# Minibinder variants against the chloroplast ATP synthase epsilon chain

The target is the chloroplastic ATP synthase epsilon chain.

Target sequence: MVMDIRVLTPDRVICSTTADEVILPGLTGQVGVLDGHATLITALDTGLLRIKLADKWTPIILCGGLAEIDRNRVTVLVNDVEELVAVELSEATKELEKATSAIENAETSKARLDASVELKKATARLEGINYLS

Starting binder: NDEFDFDEFADLVLSFLRRMKDVDIAILLAENFIDSPKKSLKQETYSKEMTKKFKDFIKSLQKFVKENRQ

Modelled complex:
Amino acid sequence: MVMDIRVLTPDRVICSTTADEVILPGLTGQVGVLDGHATLITALDTGLLRIKLADKWTPIILCGGLAEIDRNRVTVLVNDVEELVAVELSEATKELEKATSAIENAETSKARLDASVELKKATARLEGINYLS
Amino acid sequence: NDEFDFDEFADLVLSFLRRMKDVDIAILLAENFIDSPKKSLKQETYSKEMTKKFKDFIKSLQKFVKENRQ
């Protein structure tokens, strides 16, 4: 059986499709969703949403949000998504190294939080590139 | 894929926030959801109708935060 997934922002529908499996970037780790999953409302971290259909994974970078899982329906609400573009692996790795350094050098709580978000985005970009080929 | 309804988005956000078990996390998310329409109103001109929708959403989120923060 397949699931329905919708990803919404304040200004557009990012996707509305069917899926065999969905992996959500939850606050405490990845949340794998198959048909028949127990009802759950959960907060989402900045990270990679993965949607599987017909043996193909589609990645979407989420910038935090909310999700409801209700049996065979997943609704994802986010302020924004980051467009995953084809960049060279070396460029994505360089951004990851930059984000790691920013965390190590952060001297305020705000700087550390900002760097943490950038590291999560950089990690998601690096992971997401593998799905674009 | 462009058949968007902002009122549906706003209603869903508020519904999910009210149903969350961890109220402190719900408050933080509500505050994050306020930022996007505020930024949009600063950066772009919208129709009178859409401006009202953004402002009403912000008010509803601010009310949620106030009521749950005590």
């Amino acid at each position: 059986m397949v699931m329905d997934i919708r990803v919404l922002t304040p200004d557009r529908v990012i996707c509305s499709t069917t899926a065999d499996e969905v992996i959500l970037p939850g606050l405490t780790g990845q949340v794998g969703v198959l048909d028949g999953h127990a009802t759950l409302i959960t907060a989402l971290d900045t990270g990679l949403l993965r949607i599987k259909l017909a043996d193909k994974w589609t990645p979407i970078i989420l910038c935090g949000g909310l999700a409801e899982i209700d049996r065979n329906r997943v609704t994802v609400l986010v302020n924004d998504v980051e467009e995953l573009v084809a960049v060279e692996l070396s460029e994505a790795t360089k951004e990851l190294e930059k984000a790691t350094s920013a965390i190590e050098n952060a001297e305020t709580s705000k700087a550390r939080l900002d760097a943490s978000v950038e590291l999560k985005k950089a990690t998601a970009r690096l992971e997401g590139i593998n799905y674009l080929s | 894929n462009d058949e968007f309804d902002f009122d549906e988005f706003a209603d869903l956000v508020l519904s999910f926030l009210r149903r969350m078990k961890d109220v402190d996390i719900a408050i933080l998310l509500a505050e994050n959801f306020i930022d996007s329409p505020k930024k949009s109103l600063k950066q772009e001109t919208y129709s009178k109708e859409m401006t009202k929708k953004f402002k009403d959403f912000i008010k509803s989120l601010q009310k949620f935060v106030k009521e749950n923060r005590q």

All structures and outcomes here are computed predictions, and none comes from a binding experiment.

## Design 1: F16M

F16M is expected to give a much stronger binder than the start. In binder helix 1, Phe16 lies against target Leu66, Glu68, Thr75 and Leu77. Methionine keeps these neighbours and adds target Ile41, while binder Leu29 reaches target Gly65. The flexible chain probably fits this strand surface better than a rigid ring. The edit is carried forward.

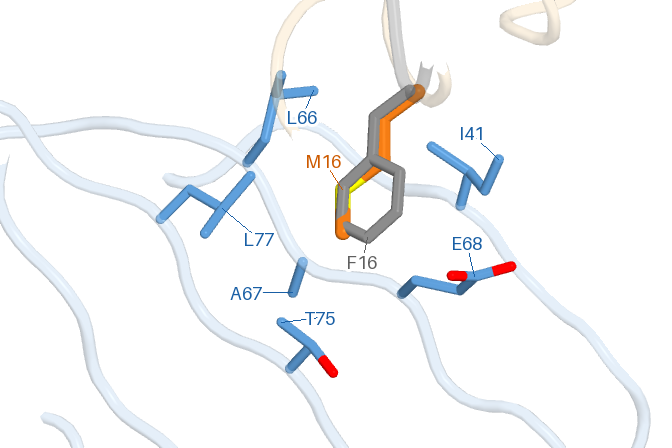
F16M, with the old side chain gray, the new one orange and target residues, including Ile41, Leu66 and Leu77, blue. Each close-up shows one of several predicted models, with close polar atoms joined by dashes; the description keeps to bonds found in a majority of the models.

## Design 2: F4I and M20I

With F4I and M20I, predicted binding is reduced relative to design 1. Binder loop residue Phe4 spans target Thr9 through Val13, whereas isoleucine gains Leu8 but leaves Thr9, Pro10 and Val13. Binder position 20 touches target Leu66 either way. Losing the broad ring may be the cost, though the edits are not separated. Both are dropped.

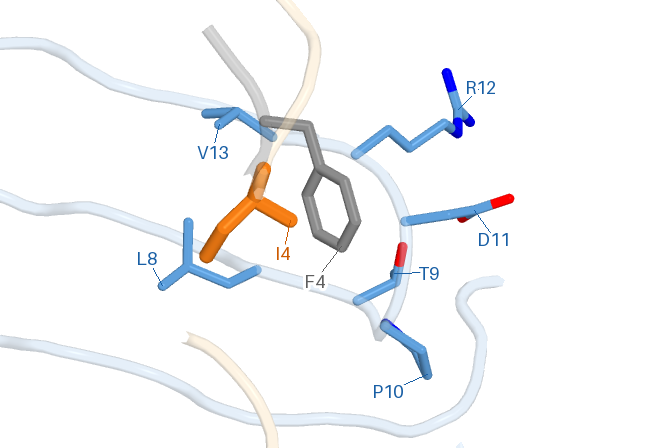
F4I beside target residues Leu8 through Val13.

## Design 3: L17P

L17P is predicted to destabilize the complex greatly and is discarded. Binder Leu17 rests on target Leu66, but proline finds no lasting partner. Nearby, binder Val13 loses target Leu77, and binder Met16 loses target Glu68 and Thr75. Proline cannot donate a backbone hydrogen bond, so it probably distorts helix 1.

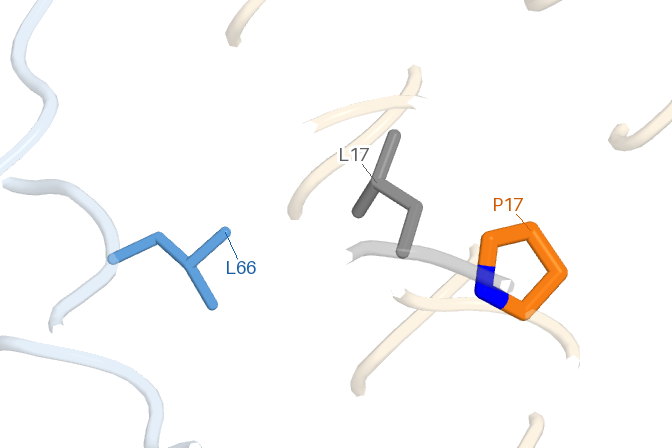
L17P next to target Leu66.

## Design 4: F9N and F33Y

The design with F9N and F33Y is expected to be a far weaker binder than design 1, which stays the best so far. Before the edits, Phe9 in binder helix 1 covers target Leu8, Thr9, Pro10 and Leu77, and Phe33 in binder helix 2 covers target Leu66 and Leu77 through Asn79. The variant cannot be placed reliably, so its contacts are unknown. Both edits bring polar groups to a largely nonpolar surface, and either could be responsible.

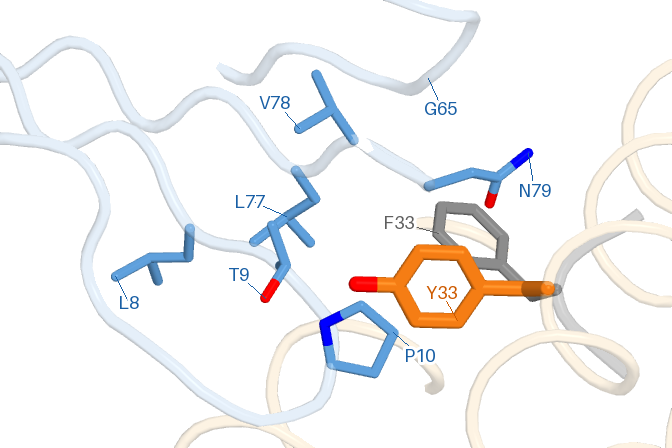
F33Y with target residues including Leu77, Val78 and Asn79.

## Design 5: M16F and D35E

Combining M16F with D35E sharply reduces predicted binding, and neither edit is kept. The restored Phe16 touches the same target residues as methionine, including Ile41, and binder position 35 has no stable contact in either form. Binder Phe4 loses target Thr9, and binder Leu29 loses target Gly65. Read with design 1, this suggests that the fit of residue 16 matters more than which neighbours it reaches.

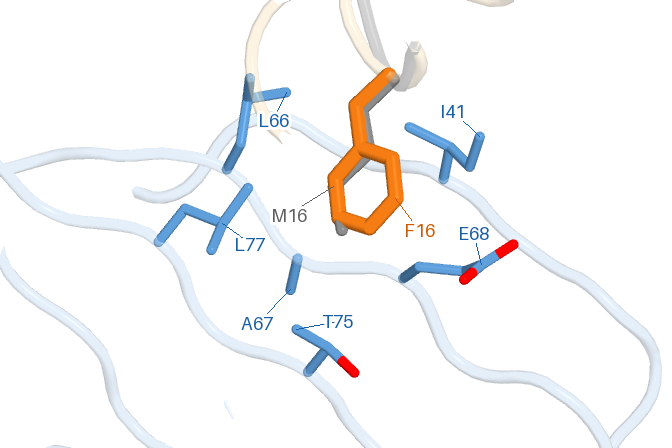
M16F among target Ile41, Leu66, Ala67, Glu68, Thr75 and Leu77.

## Design 6: E8W

E8W is predicted to destabilize the complex severely, so design 1 stands. Glu8 in binder helix 1 forms a salt bridge with target Arg6, which tryptophan cannot replace. The lost charge or the added bulk may be the cause, but the modelled arrangement is too uncertain to tell.

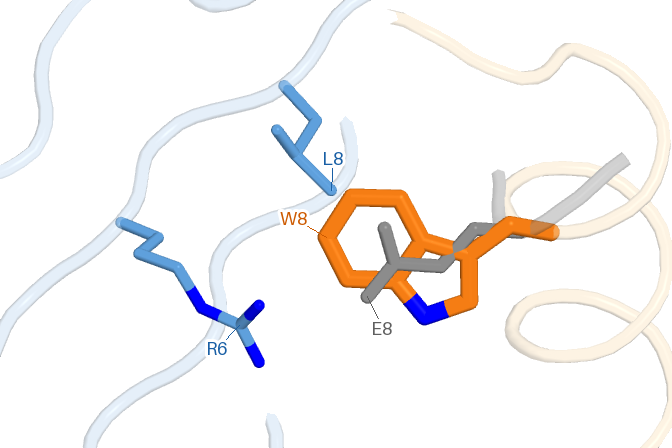
E8W near target Arg6 and Leu8.

## Design 7: P37L and E44K

Predicted binding is improved by P37L and E44K, making this the best design so far. Neither original residue holds on to the target. Now Leu37 in binder helix 2 meets target Pro10, and binder loop residue Lys44 forms a salt bridge with target Asp11. Binder Tyr46 also gains a hydrogen bond to that aspartate, and binder Phe54 reaches target Pro10. A more regular helix and a complementary charge could both help.

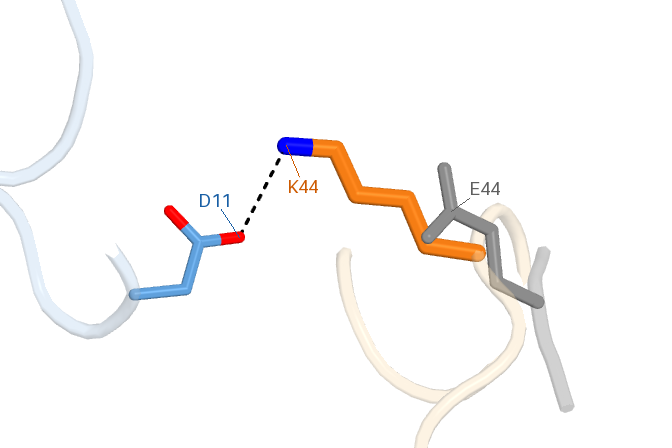
E44K and target Asp11, with the old binder laid onto the new pose.

## Design 8: L29Y and F54K

Adding L29Y and F54K is expected to make a stronger binder than design 7, and both are carried forward. In binder helix 2, Leu29 touches target Ala43 and Leu66. Tyrosine extends this to Leu27, Leu44 and Gly65 and hydrogen bonds to the Leu44 backbone. In binder helix 3, Lys54 trades phenylalanine's contact with target Pro10 for a salt bridge to Asp11. The gain may come from wider packing, charge pairing or both.

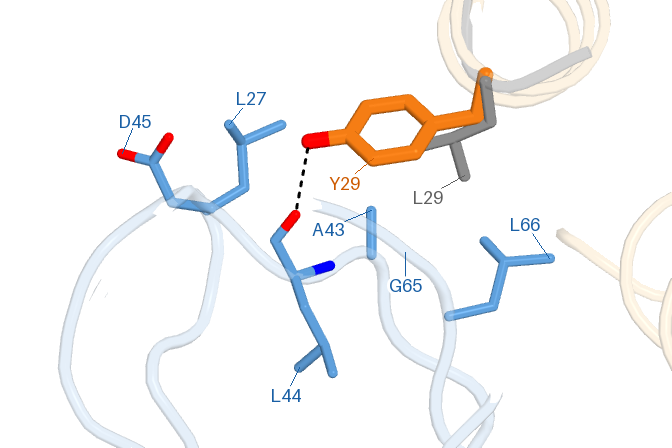
L29Y with target residues including Leu27, Ala43, Leu44 and Leu66.

## Design 9: I25V and S40V

I25V and S40V leave predicted binding about unchanged, so design 8 remains the best so far. Both sit in binder helix 2. The shorter Val25 still reaches target Leu27, and Val40 gives up only serine's glancing contact with target Asp11. Binder Lys54 adds a hydrogen bond to the backbone of target Pro10, without evident benefit.

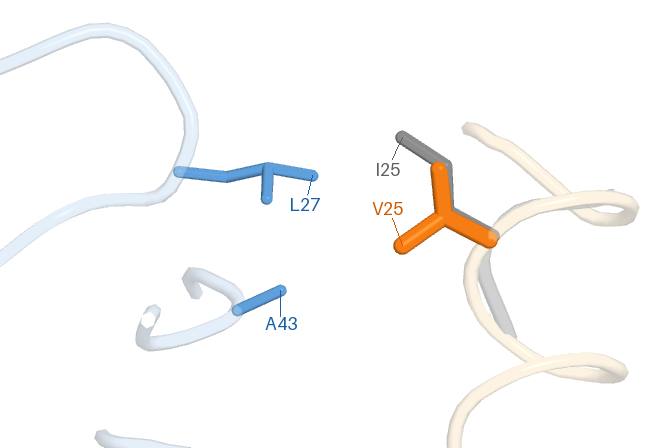
I25V near target Leu27 and Ala43.

## Design 10: F4V and I25M

Together, F4V and I25M are predicted to destabilize the complex and are set aside. Binder Val4 keeps target Pro10 through Val13 but loses Thr9. Binder Met25 extends beyond target Leu27 to Thr42 and Ala43. As in design 2, a small branched residue may replace Phe4 poorly, though a cost from Met25 cannot be excluded.

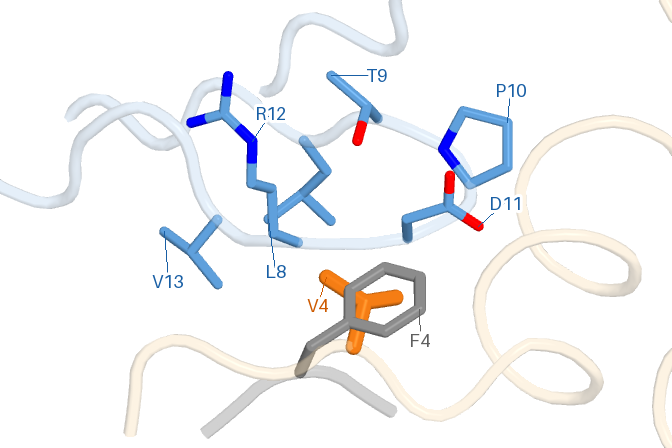
F4V alongside target Leu8 through Val13.

## Design 11: F9Y and F33L

A weaker binder than design 8 is expected from F9Y and F33L, and neither is retained. Binder Tyr9 keeps phenylalanine's partners, but binder Leu33 leaves target Leu66 and only grazes Asn79. Binder Tyr29 lets go of target Ala43 and Leu44, hydrogen bonding to Asn79 instead. The Phe33 ring may help seat helix 2, although the new hydroxyl at position 9 could also be unfavorable.

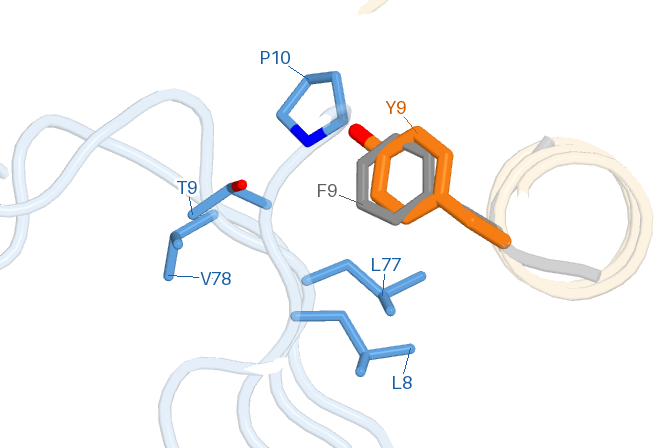
F9Y with target Leu8, Thr9, Pro10, Leu77 and Val78.

## Design 12: E3W and F9I

With E3W and F9I, predicted binding is greatly reduced, and both edits are dropped. Binder loop residue Glu3 only brushes target Val13, and tryptophan makes no persistent contact. Binder Ile9 holds target Leu8 and Leu77 but loses Thr9 and Pro10, which also slip from binder Phe4 and Leu37, respectively. Isoleucine may be too short to bridge this patch, though its effect is not isolated.

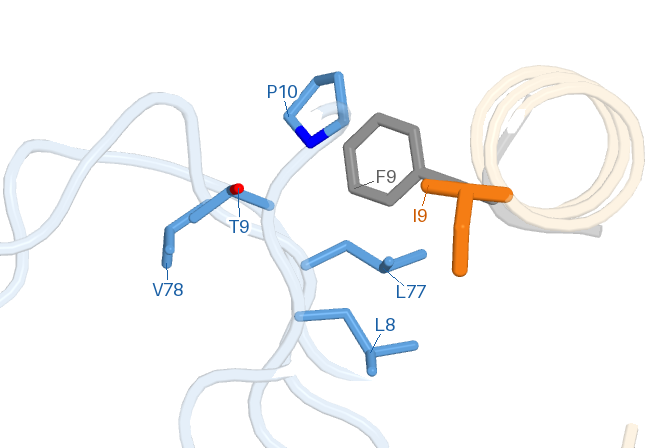
F9I with target residues including Leu8, Pro10 and Leu77.

## Design 13: S36Q

Predicted binding is essentially unchanged by S36Q, so the serine stays. Either residue in binder helix 2 lies against target Asn79, and the longer polar chain finds no additional partner.

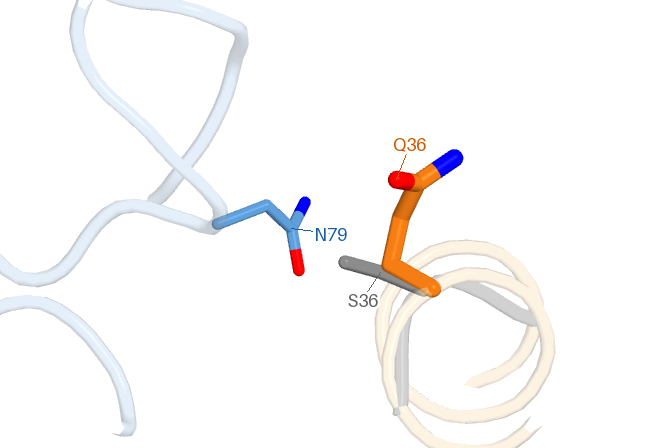
S36Q beside target Asn79.

## Design 14: R19L and L37K

R19L with L37K is expected to give a weaker binder, leaving design 8 ahead. In binder helix 1, Leu19 keeps target Ile41 but forfeits arginine's salt bridge to Glu68. Binder Lys37 still touches target Pro10, while binder Tyr46 disengages from target Asp11. The lost ion pair and the extra charge near a nonpolar proline are both plausible causes.

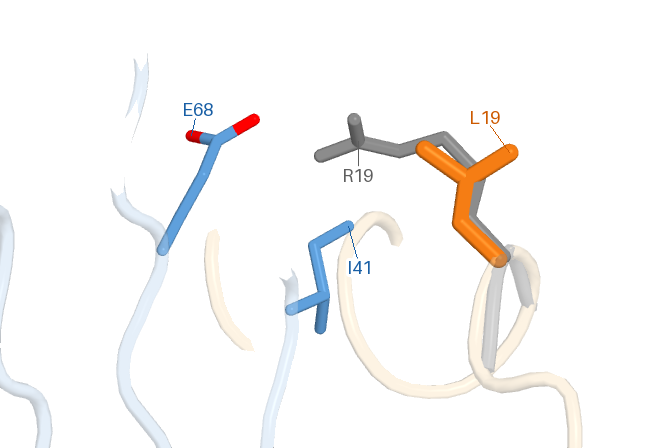
R19L with target Ile41 and Glu68.

## Design 15: F9M and I25F

F9M and I25F are predicted to destabilize the complex substantially and are not kept. Binder Met9 retains target Leu8 and Pro10 but loses Thr9 and Leu77, and binder Leu12 also leaves target Leu77. Binder Phe25 picks up target Ala43 as binder Tyr29 loses it. Methionine may lack the flat face that suits position 9, and Phe25 may crowd its neighbour.

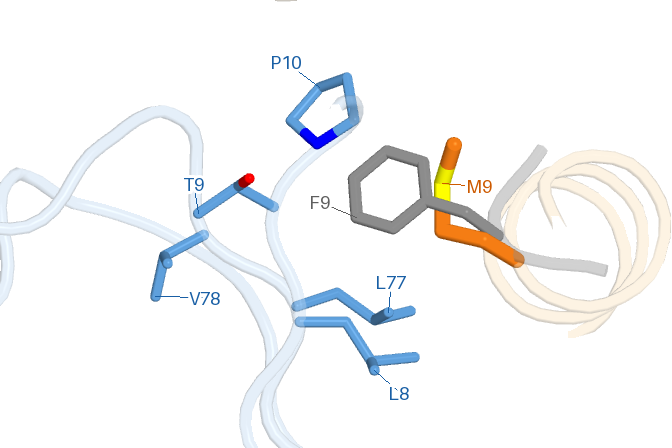
F9M near target Leu8, Thr9, Pro10, Leu77 and Val78.

## Design 16: Y29M

After Y29M, predicted binding is about the same, and the edit is not adopted. Binder Met29 keeps target Ala43, Gly65 and Leu66 but loses Leu27 and Leu44, including the backbone hydrogen bond. Binder Phe33 gains target Gly65. Tyrosine's extra contacts therefore appear dispensable.

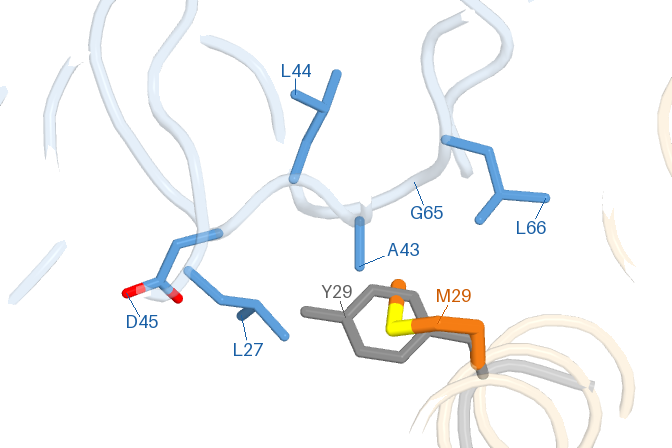
Y29M with target residues including Ala43, Leu44, Gly65 and Leu66.

## The best design overall

Design 8 ranks highest. It carries F16M, L29Y, P37L, E44K and F54K and is expected to be a much stronger binder than the start, with a confidently modelled interface.

Final binder: NDEFDFDEFADLVLSMLRRMKDVDIAILYAENFIDSLKKSLKQKTYSKEMTKKKKDFIKSLQKFVKENRQ

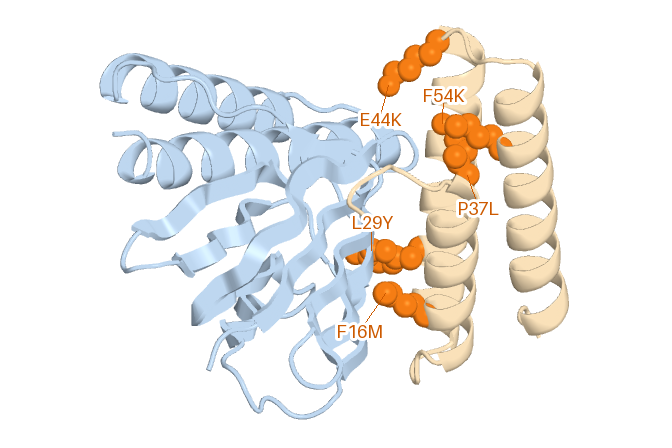
The final complex, with the target pale blue, the binder pale orange and side chains that differ from the start as orange spheres.

## What this target wants from a binder

The predictions favor nonpolar cover over target Leu8, Pro10, Leu66 and Leu77. The clearest preference is for methionine over phenylalanine at binder position 16. Phenylalanine appears best among the residues tried at binder positions 4, 9 and 33, though that evidence comes from paired edits. Position 29 accepts tyrosine or methionine, and Leu37 accompanies a predicted gain.

Around this core, the predictions favor complementary charges: binder Glu8 for target Arg6, binder Arg19 for target Glu68, and binder Lys44 and Lys54 for target Asp11. The binder tolerates valine at 25 and 40 and glutamine at 36. The changes to avoid, as modelled, are proline at 17, replacing the rings at 4, 9 and 33, and swapping salt-bridging residues for hydrophobic ones.